# Recognition of an avidin-family protein by a minibinder

The surface covered by the binder was a broad stretch of β-sheet and adjoining loops on a protein of the biotin-binding avidin/streptavidin family. The 82-residue minibinder laid a long strand alongside the target's strands, with two helices and a loop making further contacts. None of the binders was made or assayed, so all structures and effects on binding are computed predictions.

Target sequence: MTLIADQNGGLSGQYNSAVGNATDFYNLTGRFDTLPPSDAGISVGWVVTYNNEQRNAHSTATWSGQYFNNSSVETILTQWLLTTSSTQADVWESTLVGHDEFTRAEISG

Starting binder: QNKDDEDSFFNLENAPDGAPVELEFKLKKSSFELLDFDPDDPEKKKKRRELRKALRELQEGGQLDPEQAAEALKAVRRQLRQ

A model of the two together, with the target as the first chain:
Amino acid sequence: MTLIADQNGGLSGQYNSAVGNATDFYNLTGRFDTLPPSDAGISVGWVVTYNNEQRNAHSTATWSGQYFNNSSVETILTQWLLTTSSTQADVWESTLVGHDEFTRAEISG
Amino acid sequence: QNKDDEDSFFNLENAPDGAPVELEFKLKKSSFELLDFDPDDPEKKKKRRELRKALRELQEGGQLDPEQAAEALKAVRRQLRQ
């Protein structure tokens, strides 16, 4: 997953989990706190709709989490919601909740 | 005054002239379940339990990202309709 952070608290980039074949990339957009407390995680959130030139899973996921840089590796701890398109009668089973941990990808070394 | 900015998100303090910073992250750990709705209908409560059990069993085979989780949900729903 590639995150592009700007000075105004904007996130953009490309989502790819690197699970299995890493050929599926999806546009990512989100926000982060530019004025975080010095002793706490930095709040962050982003959204991905699983629709690109090759695939459409008819699903949208949102991550809400915190960034930490107080250990040997930068980490983002998140909870997410993923809603898949359904009929109104099936809305009760349309949404998953998950927990994702991300770590900074190390440049060879 | 802001000498502690080295702890800033995405190392923005190292960016020349405030340029955007590009960073790569990889998924380390992932798990999921059906969102905990409170269905009033006993039939839906039973289906919810069956669906949650099936989704948990699918994750025992390895990690799934949210997209793969969505595909797994579709597959399980098809099985439970039979």
């Amino acid at each position: 997953m590639t995150l592009i952070a700007d000075q105004n608290g904007g996130l953009s980039g490309q989502y790819n989990s690197a699970v299995g074949n890493a050929t599926d990339f999806y546009n990512l957009t989100g926000r982060f706190d530019t004025l975080p407390p010095s002793d706490a995680g930095i709040s962050v959130g982003w959204v991905v709709t699983y629709n690109n030139e090759q695939r459409n899973a008819h699903s949208t996921a949102t991550w809400s989490g915190q960034y930490f840089n107080n250990s040997s590796v930068e980490t983002i701890l998140t909870q997410w919601l993923l809603t898949t398109s359904s009929t109104q009668a099936d809305v009760w089973e349309s949404t998953l909740v998950g927990h994702d941990e991300f770590t900074r990808a190390e440049i060879s070394g | 005054q802001n000498k502690d900015d080295e702890d800033s998100f995405f190392n923005l303090e190292n960016a020349p002239d405030g340029a955007p910073v590009e960073l790569e992250f990889k998924l380390k750990k992932s798990s999921f379940e059906l969102l905990d709705f409170d269905p009033d209908d006993p039939e839906k409560k039973k289906k919810r339990r069956e669906l949650r059990k099936a989704l948990r069993e699918l994750q025992e085979g390895g990690q799934l990202d949210p997209e793969q989780a969505a595909e797994a949900l579709k597959a399980v729903r098809r099985q439970l309709r039979q």

Each variant was built on the running best and compared with it. Swapped residues always belonged to the binder, and the partners named for them to the target.

## Variant 1

Aspartate was tried in place of Pro66, which sat in the second helix against the target's Tyr50, Trp63, Trp80 and Leu82. The swap was predicted to be strongly deleterious, and no reliable complex emerged. Burying a charge in this largely aromatic pocket probably cost too much.

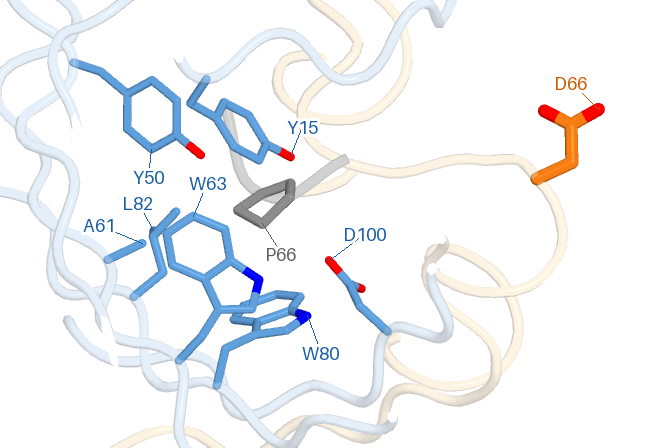
Aspartate (orange) in place of Pro66 (gray), laid onto the earlier pose, with target residues including Tyr50, Trp63 and Trp80 in blue. These views use one predicted model apiece and draw its polar contacts as dashes; the text follows the consensus of the predictions, so the two can differ.

## Variant 2

Glutamine was put in place of Arg48, a first-helix residue resting on the target's Trp92. The predicted effect was positive, and this became the running best. Gln48 leaned on the same ring, so the contacts did not explain the gain, though they suggested that no charge was needed.

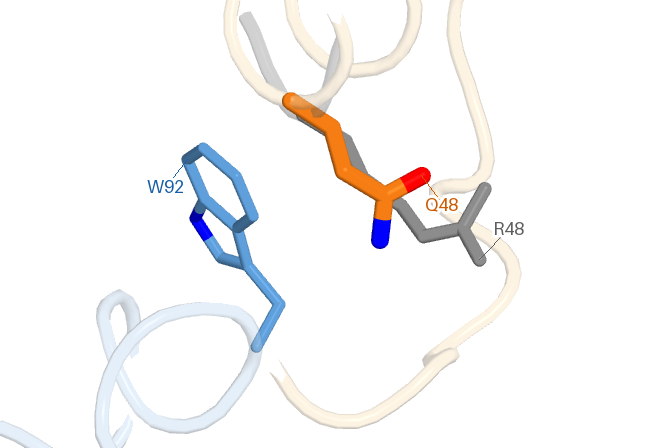
Glutamine in place of Arg48, beside target Trp92.

## Variant 3

Ala69, in the second helix, only grazed the target's Leu96. Leucine in its place was predicted to be harmful. It reached both Trp80 and Leu96, but the added bulk may have crowded a site already served by the binder's Phe32.

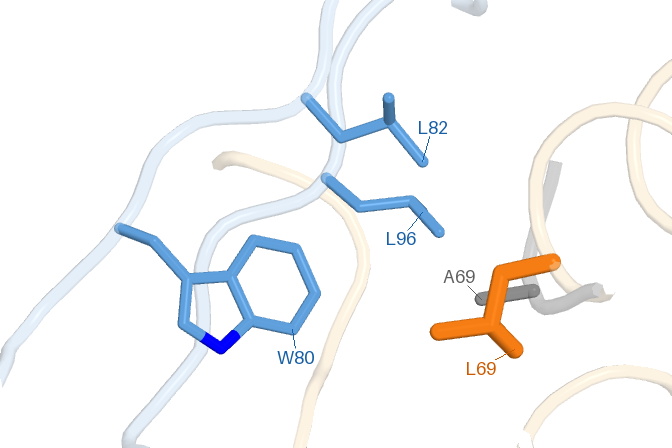
Leucine in place of Ala69, with target Trp80, Leu82 and Leu96.

## Variant 4

This variant had leucine in place of Phe9 and Phe37, and valine in place of Leu27. Phe9 had touched Phe32, Ile42, Val44 and Tyr67; Phe37, Trp92; and Leu27, Ser17, Val19, Asp100 and Phe102.

The set was predicted to be neutral and was not kept. Leu9 retained only Ile42 and Val27 only Phe102, while Leu37 added Val91. The binder's Phe10 picked up the target's Val44, perhaps compensating.

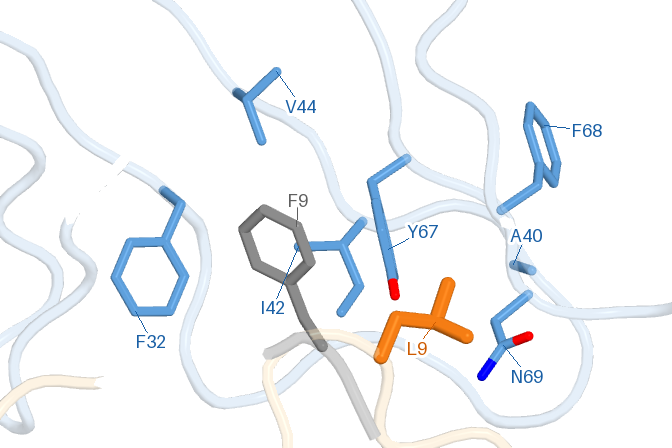
Leucine in place of Phe9, with target Phe32, Ile42, Val44 and Tyr67.

## Variant 5

Glutamate went in place of Lys3, arginine in place of Lys47 and alanine in place of Leu58. Only Lys47 had a steady partner, Trp92. The swaps were predicted to be harmless, and the running best stood. Arg47 kept Trp92 and added a salt bridge to Glu93, possibly too exposed to water to matter much.

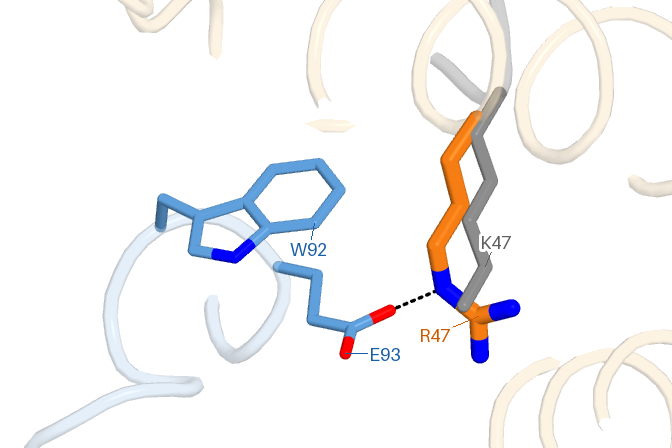
Arginine in place of Lys47, with target Trp92 and Glu93.

## Variant 6

The strand received tryptophan in place of Glu22, valine in place of Phe25 and tyrosine in place of Lys28. Glu22 had lain across Thr2 and Ile4, and Lys28 had formed a salt bridge with Glu101. Phe25 had nestled among Leu3, Tyr67, Glu74, Ile76 and the stretch from Phe102 to Arg104.

The predicted effect was negative. Val25 reached only Met1, Phe102 and Thr103, Trp22 lost Thr2, and the salt bridge disappeared. An underfilled pocket was one plausible cause.

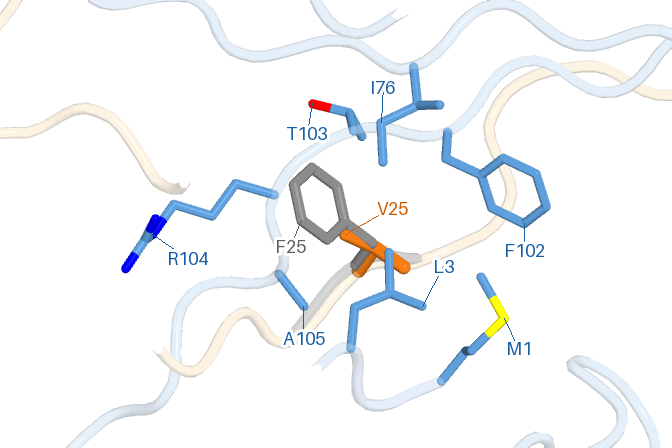
Valine in place of Phe25, with target Leu3, Ile76 and Phe102.

## Variant 7

Tyrosine was introduced in place of Phe25, the pocket residue, with isoleucine in place of Glu33 and tryptophan in place of Arg77. Glu33 had paired with Val97 through the backbone, and Arg77 had made a salt bridge to Glu93.

The combination was predicted to be very harmful. Tyr25 hydrogen-bonded to Glu74 but lost Tyr67 and Phe102, Ile33 leaned on Val97, and Trp77 touched Asp90 and hydrogen-bonded to Glu93. The new hydroxyl may have unseated the ring at position 25, though no swap was isolated.

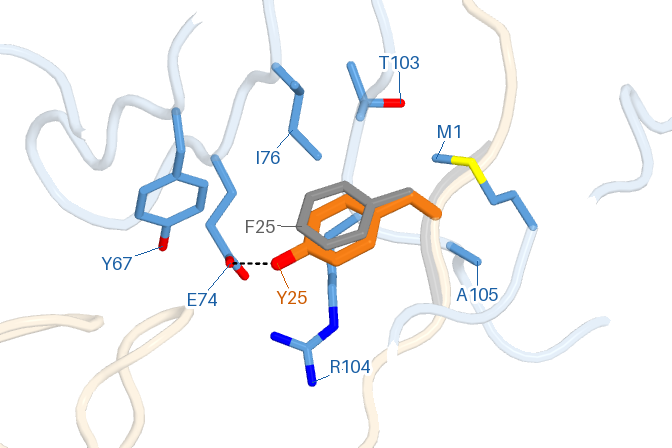
Tyrosine in place of Phe25, with target Tyr67, Glu74 and Ile76.

## Variant 8

Here histidine stood in place of Glu24, glutamine in place of Pro66 and asparagine in place of Leu73. Glu24 had paired with the Ala105 backbone, Pro66 had occupied the aromatic pocket, and Leu73 had touched Leu96.

Together they were predicted to be beneficial, giving a new running best. His24 touched Ile107 and hydrogen-bonded to Thr2. Gln66 filled the pocket and bonded to Tyr50, and Asn73 bonded to the Glu93 backbone. Adding uncharged hydrogen-bonding groups while keeping the packing probably helped, although the credit could not be divided.

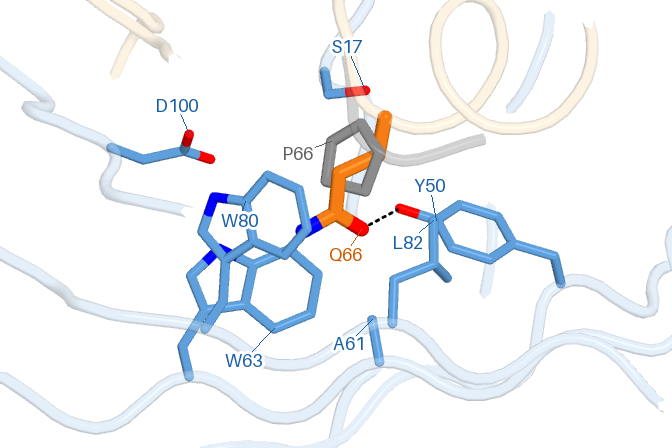
Glutamine in place of Pro66, with target Tyr50, Trp63, Trp80 and Leu82.

## Variant 9

Aspartate in place of Glu22 shortened the side chain lying across the target's Thr2 and Ile4. The predicted effect was strongly negative, leaving no dependable model of the complex. Aspartate favors strands less and holds its charge nearer the backbone, which may have disturbed the pairing.

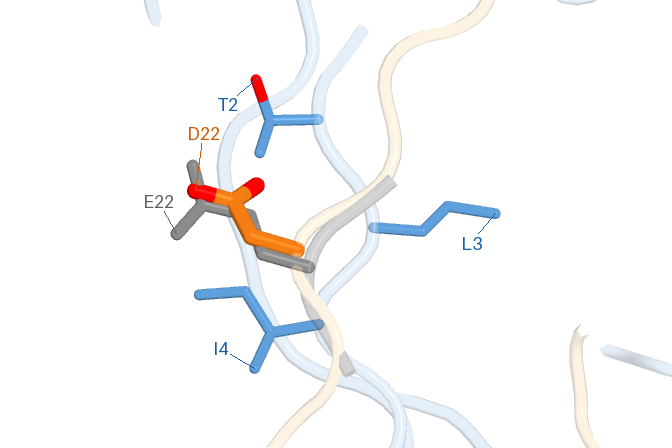
Aspartate in place of Glu22, with target Thr2, Leu3 and Ile4.

## Variant 10

The swaps were glutamine in place of Ser31, arginine in place of Leu34 and glutamate in place of Leu51. Ser31 had hydrogen-bonded to His99, Leu34 had rested on Glu93, and Leu51 had just brushed it.

They were predicted to be deleterious. Gln31 kept its bonds and Arg34 formed a salt bridge with Glu93, but Glu51 brought a like charge close to that same residue. Repulsion may have outweighed the gain.

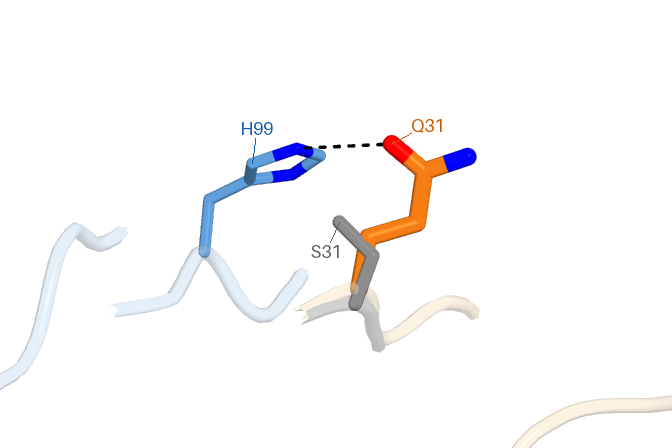
Glutamine in place of Ser31, beside target His99.

## Variant 11

Val21 paired with the target's Ala5 through the backbone. Isoleucine in its place was predicted to be neutral and was not adopted. The pairing persisted, as expected of another β-branched residue suited to strands.

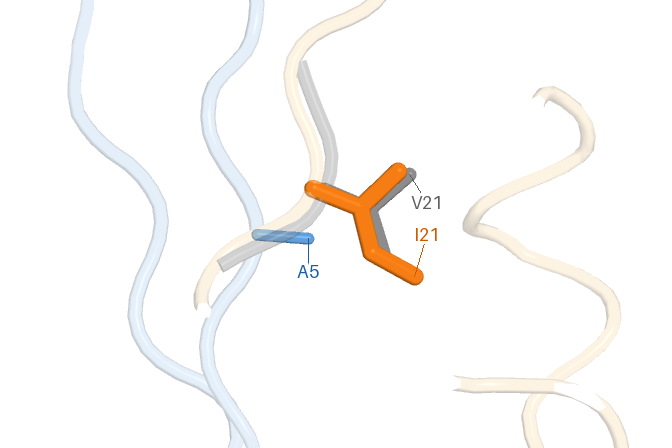
Isoleucine in place of Val21, beside target Ala5.

## Variant 12

Isoleucine was tried in place of Leu23, arginine in place of Lys28 and asparagine in place of Asp65. Leu23 had paired with Leu3 and touched Arg104, Lys28 had engaged Glu101 and Thr103, and Asp65 had met Ser17 and Ala18.

Though conservative, the swaps were predicted to be severely harmful. The binder could not be placed with confidence, and the cause remained unclear.

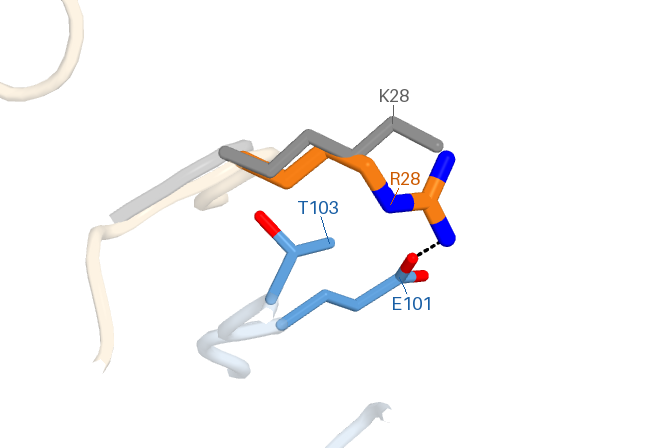
Arginine in place of Lys28, with target Glu101 and Thr103.

## Variant 13

This variant combined isoleucine in place of Val21 and Arg77 with valine in place of Lys26. Val21 and Lys26 had paired with the backbones of Ala5 and Thr103, Lys26 also touching Ala105, and Arg77 had lain against Glu93.

The predicted effect was neutral, so the running best stayed. Val26 lost Ala105, but both pairings survived and Ile77 still met Glu93. Neither positive charge appeared essential.

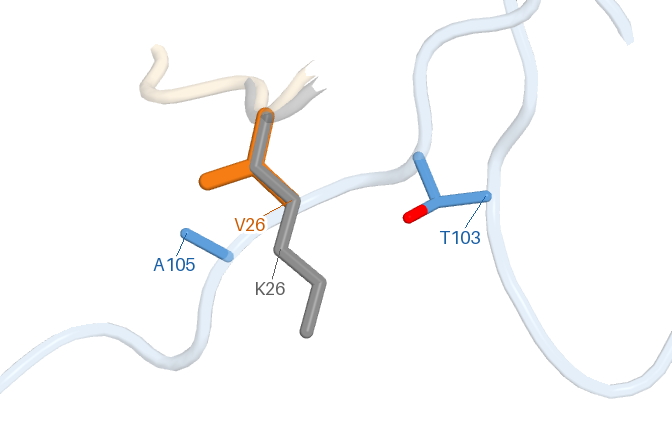
Valine in place of Lys26, with target Thr103 and Ala105.

## Variant 14

Proline went in place of Leu23, glycine in place of Glu33 and glutamate in place of Leu34. The old residues had paired with Leu3, paired with Val97 and touched Glu93, respectively.

A large negative effect was predicted, with no credible binding arrangement. Each swap could have contributed: proline lacks the amide hydrogen used in strand pairing, glycine loosens strands, and glutamate would repel Glu93.

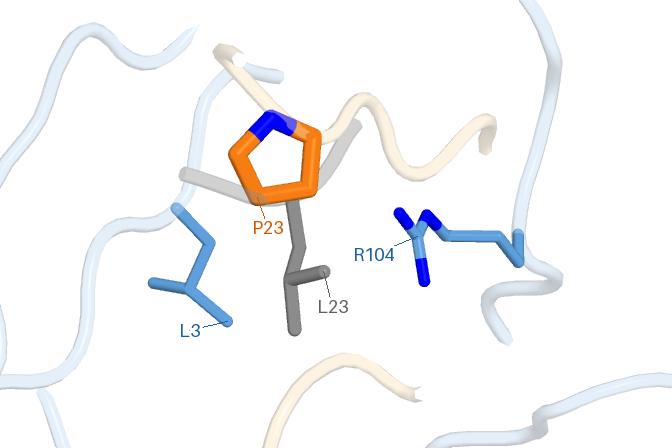
Proline in place of Leu23, with target Leu3 and Arg104.

## Variant 15

Methionine was put in place of Phe25, leucine in place of Phe32 and glutamine in place of Glu67. Phe25 had filled its pocket, Phe32 had covered Trp80 and Leu96, and Glu67 had hydrogen-bonded to Tyr26 near Asp24.

The set was predicted to be strongly deleterious. Met25 lost Leu3, Tyr67 and Glu74, Leu32 kept its partners, and Gln67 bonded to Ser59 instead. The binder's Leu35 also came away from the target's Thr95. Removing the aromatic rings may have loosened the strand.

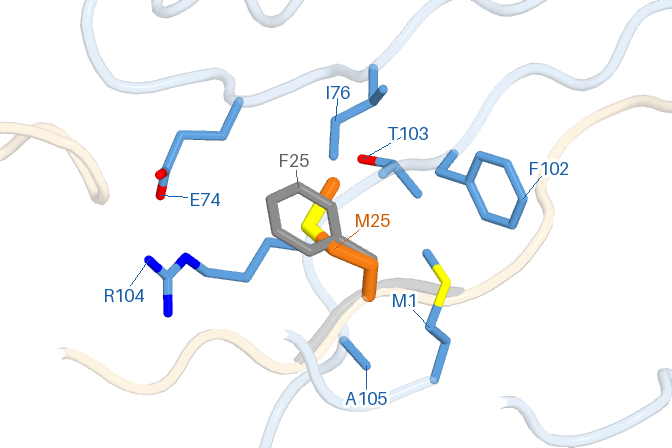
Methionine in place of Phe25, with target Ile76, Phe102 and Arg104.

## Variant 16

Asparagine stood in place of His24, arginine in place of Lys29 and histidine in place of Lys44. His24 had contacted Thr2, Ala105 and Ile107, Lys29 had paired with Glu101, and Lys44 had touched Trp92 and bonded to the Ala89 backbone.

The predicted effect was sharply negative, and no convincing complex formed. Shorter side chains at 24 and 44 might have fallen short of their partners.

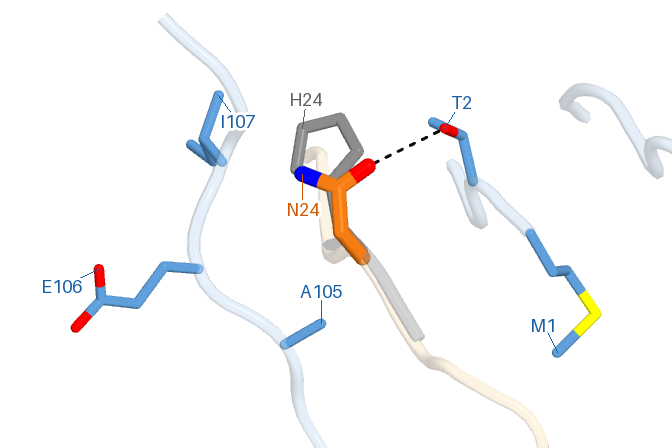
Asparagine in place of His24, with target Thr2, Ala105 and Ile107.

## Variant 17

Arginine in place of Glu33 reversed the charge of a residue whose only steady contact was backbone pairing with Val97. It was predicted to be highly deleterious, with the binder's position left uncertain. The contacts did not explain this; an effect on the binder's own fold was possible.

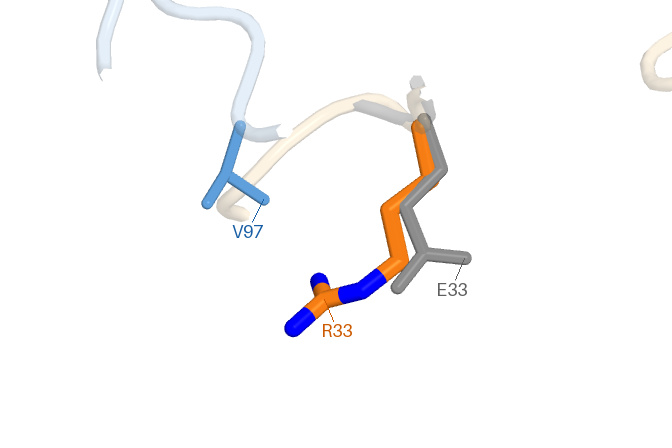
Arginine in place of Glu33, beside target Val97.

## Variant 18

The helices received asparagine in place of Leu51, leucine in place of Gln66 and tyrosine in place of Lys74. Gln66 had bonded to Tyr50 in the aromatic pocket, while Leu51 had only skimmed Glu93, and Lys74 Ala57 and Thr84.

The swaps were predicted to be very harmful, yielding no trustworthy complex. Leucine could not bond to Tyr50, but neither could the original proline, so its shape or the other swaps were likelier causes.

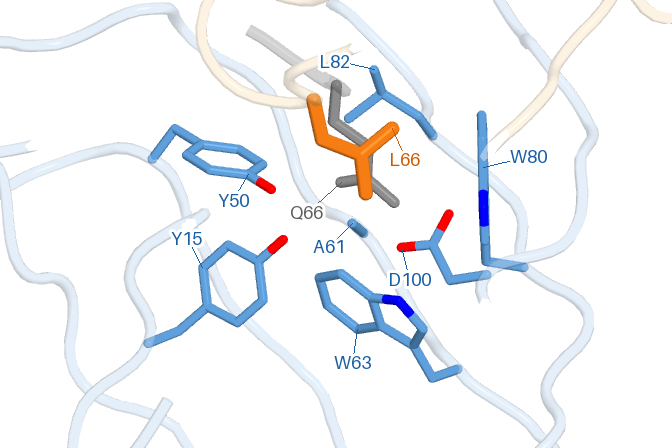
Leucine in place of Gln66, with target Tyr50, Trp63 and Trp80.

## Variant 19

Isoleucine went in place of Val21, alanine in place of Leu35 and leucine in place of Ala70. Val21 had paired with Ala5, and Leu35 with Thr95 while touching Leu81 and Val97. Ala70 had scarcely reached Leu82, Thr84 and Leu96.

The combination was predicted to be helpful and became the running best. Both pairings held, though Ala35 touched only Thr95. Leu70 settled against Tyr50, Ala57, Ser59 and Leu82, and the binder's Glu71 gained a salt bridge to the target's Arg55. Filling the space at position 70 was a plausible but unisolated cause; Ile21 alone had been neutral.

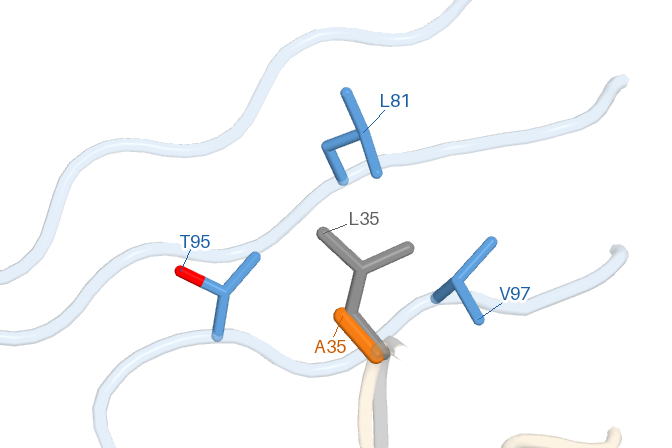
Alanine in place of Leu35, with target Leu81, Thr95 and Val97.

## The best design and what the target favored

Variant 19 was the overall best, with a confidently modelled interface and a far better prediction than the start. It carried Ile21, His24, Ala35, Gln48, Gln66, Leu70 and Asn73.

Final binder: QNKDDEDSFFNLENAPDGAPIELHFKLKKSSFELADFDPDDPEKKKKQRELRKALRELQEGGQLDQEQALEANKAVRRQLRQ

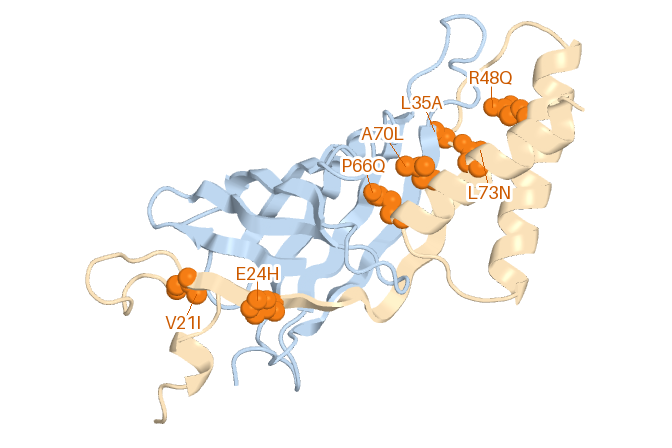
The final complex, with the target pale blue, the binder pale orange and the changed side chains as orange spheres.

The predictions favored an unbroken pairing of binder residues 21 to 35 with the target's N-terminal strand and its Thr95 to Ala105 stretch. Along it they preferred glutamate at 22 and 33 and phenylalanine at 25, whose replacements all fared worse, though always alongside other swaps. The best design also kept Phe32 over the target's Trp80 and Leu96, and His24 beside its Thr2.

In the second helix, the favored combination was uncharged glutamine at 66 in the aromatic pocket, small alanine at 69, space-filling leucine at 70 and hydrogen-bonding asparagine at 73. Binder positions 37, 44, 47 and 48 surrounded the target's Trp92, and several side chains served there.

The predictions argued against aspartate at 22 or 66, arginine at 33 and leucine at 69. Less directly, they disfavored proline or glycine in the strand and acidic residues facing the target's Glu93.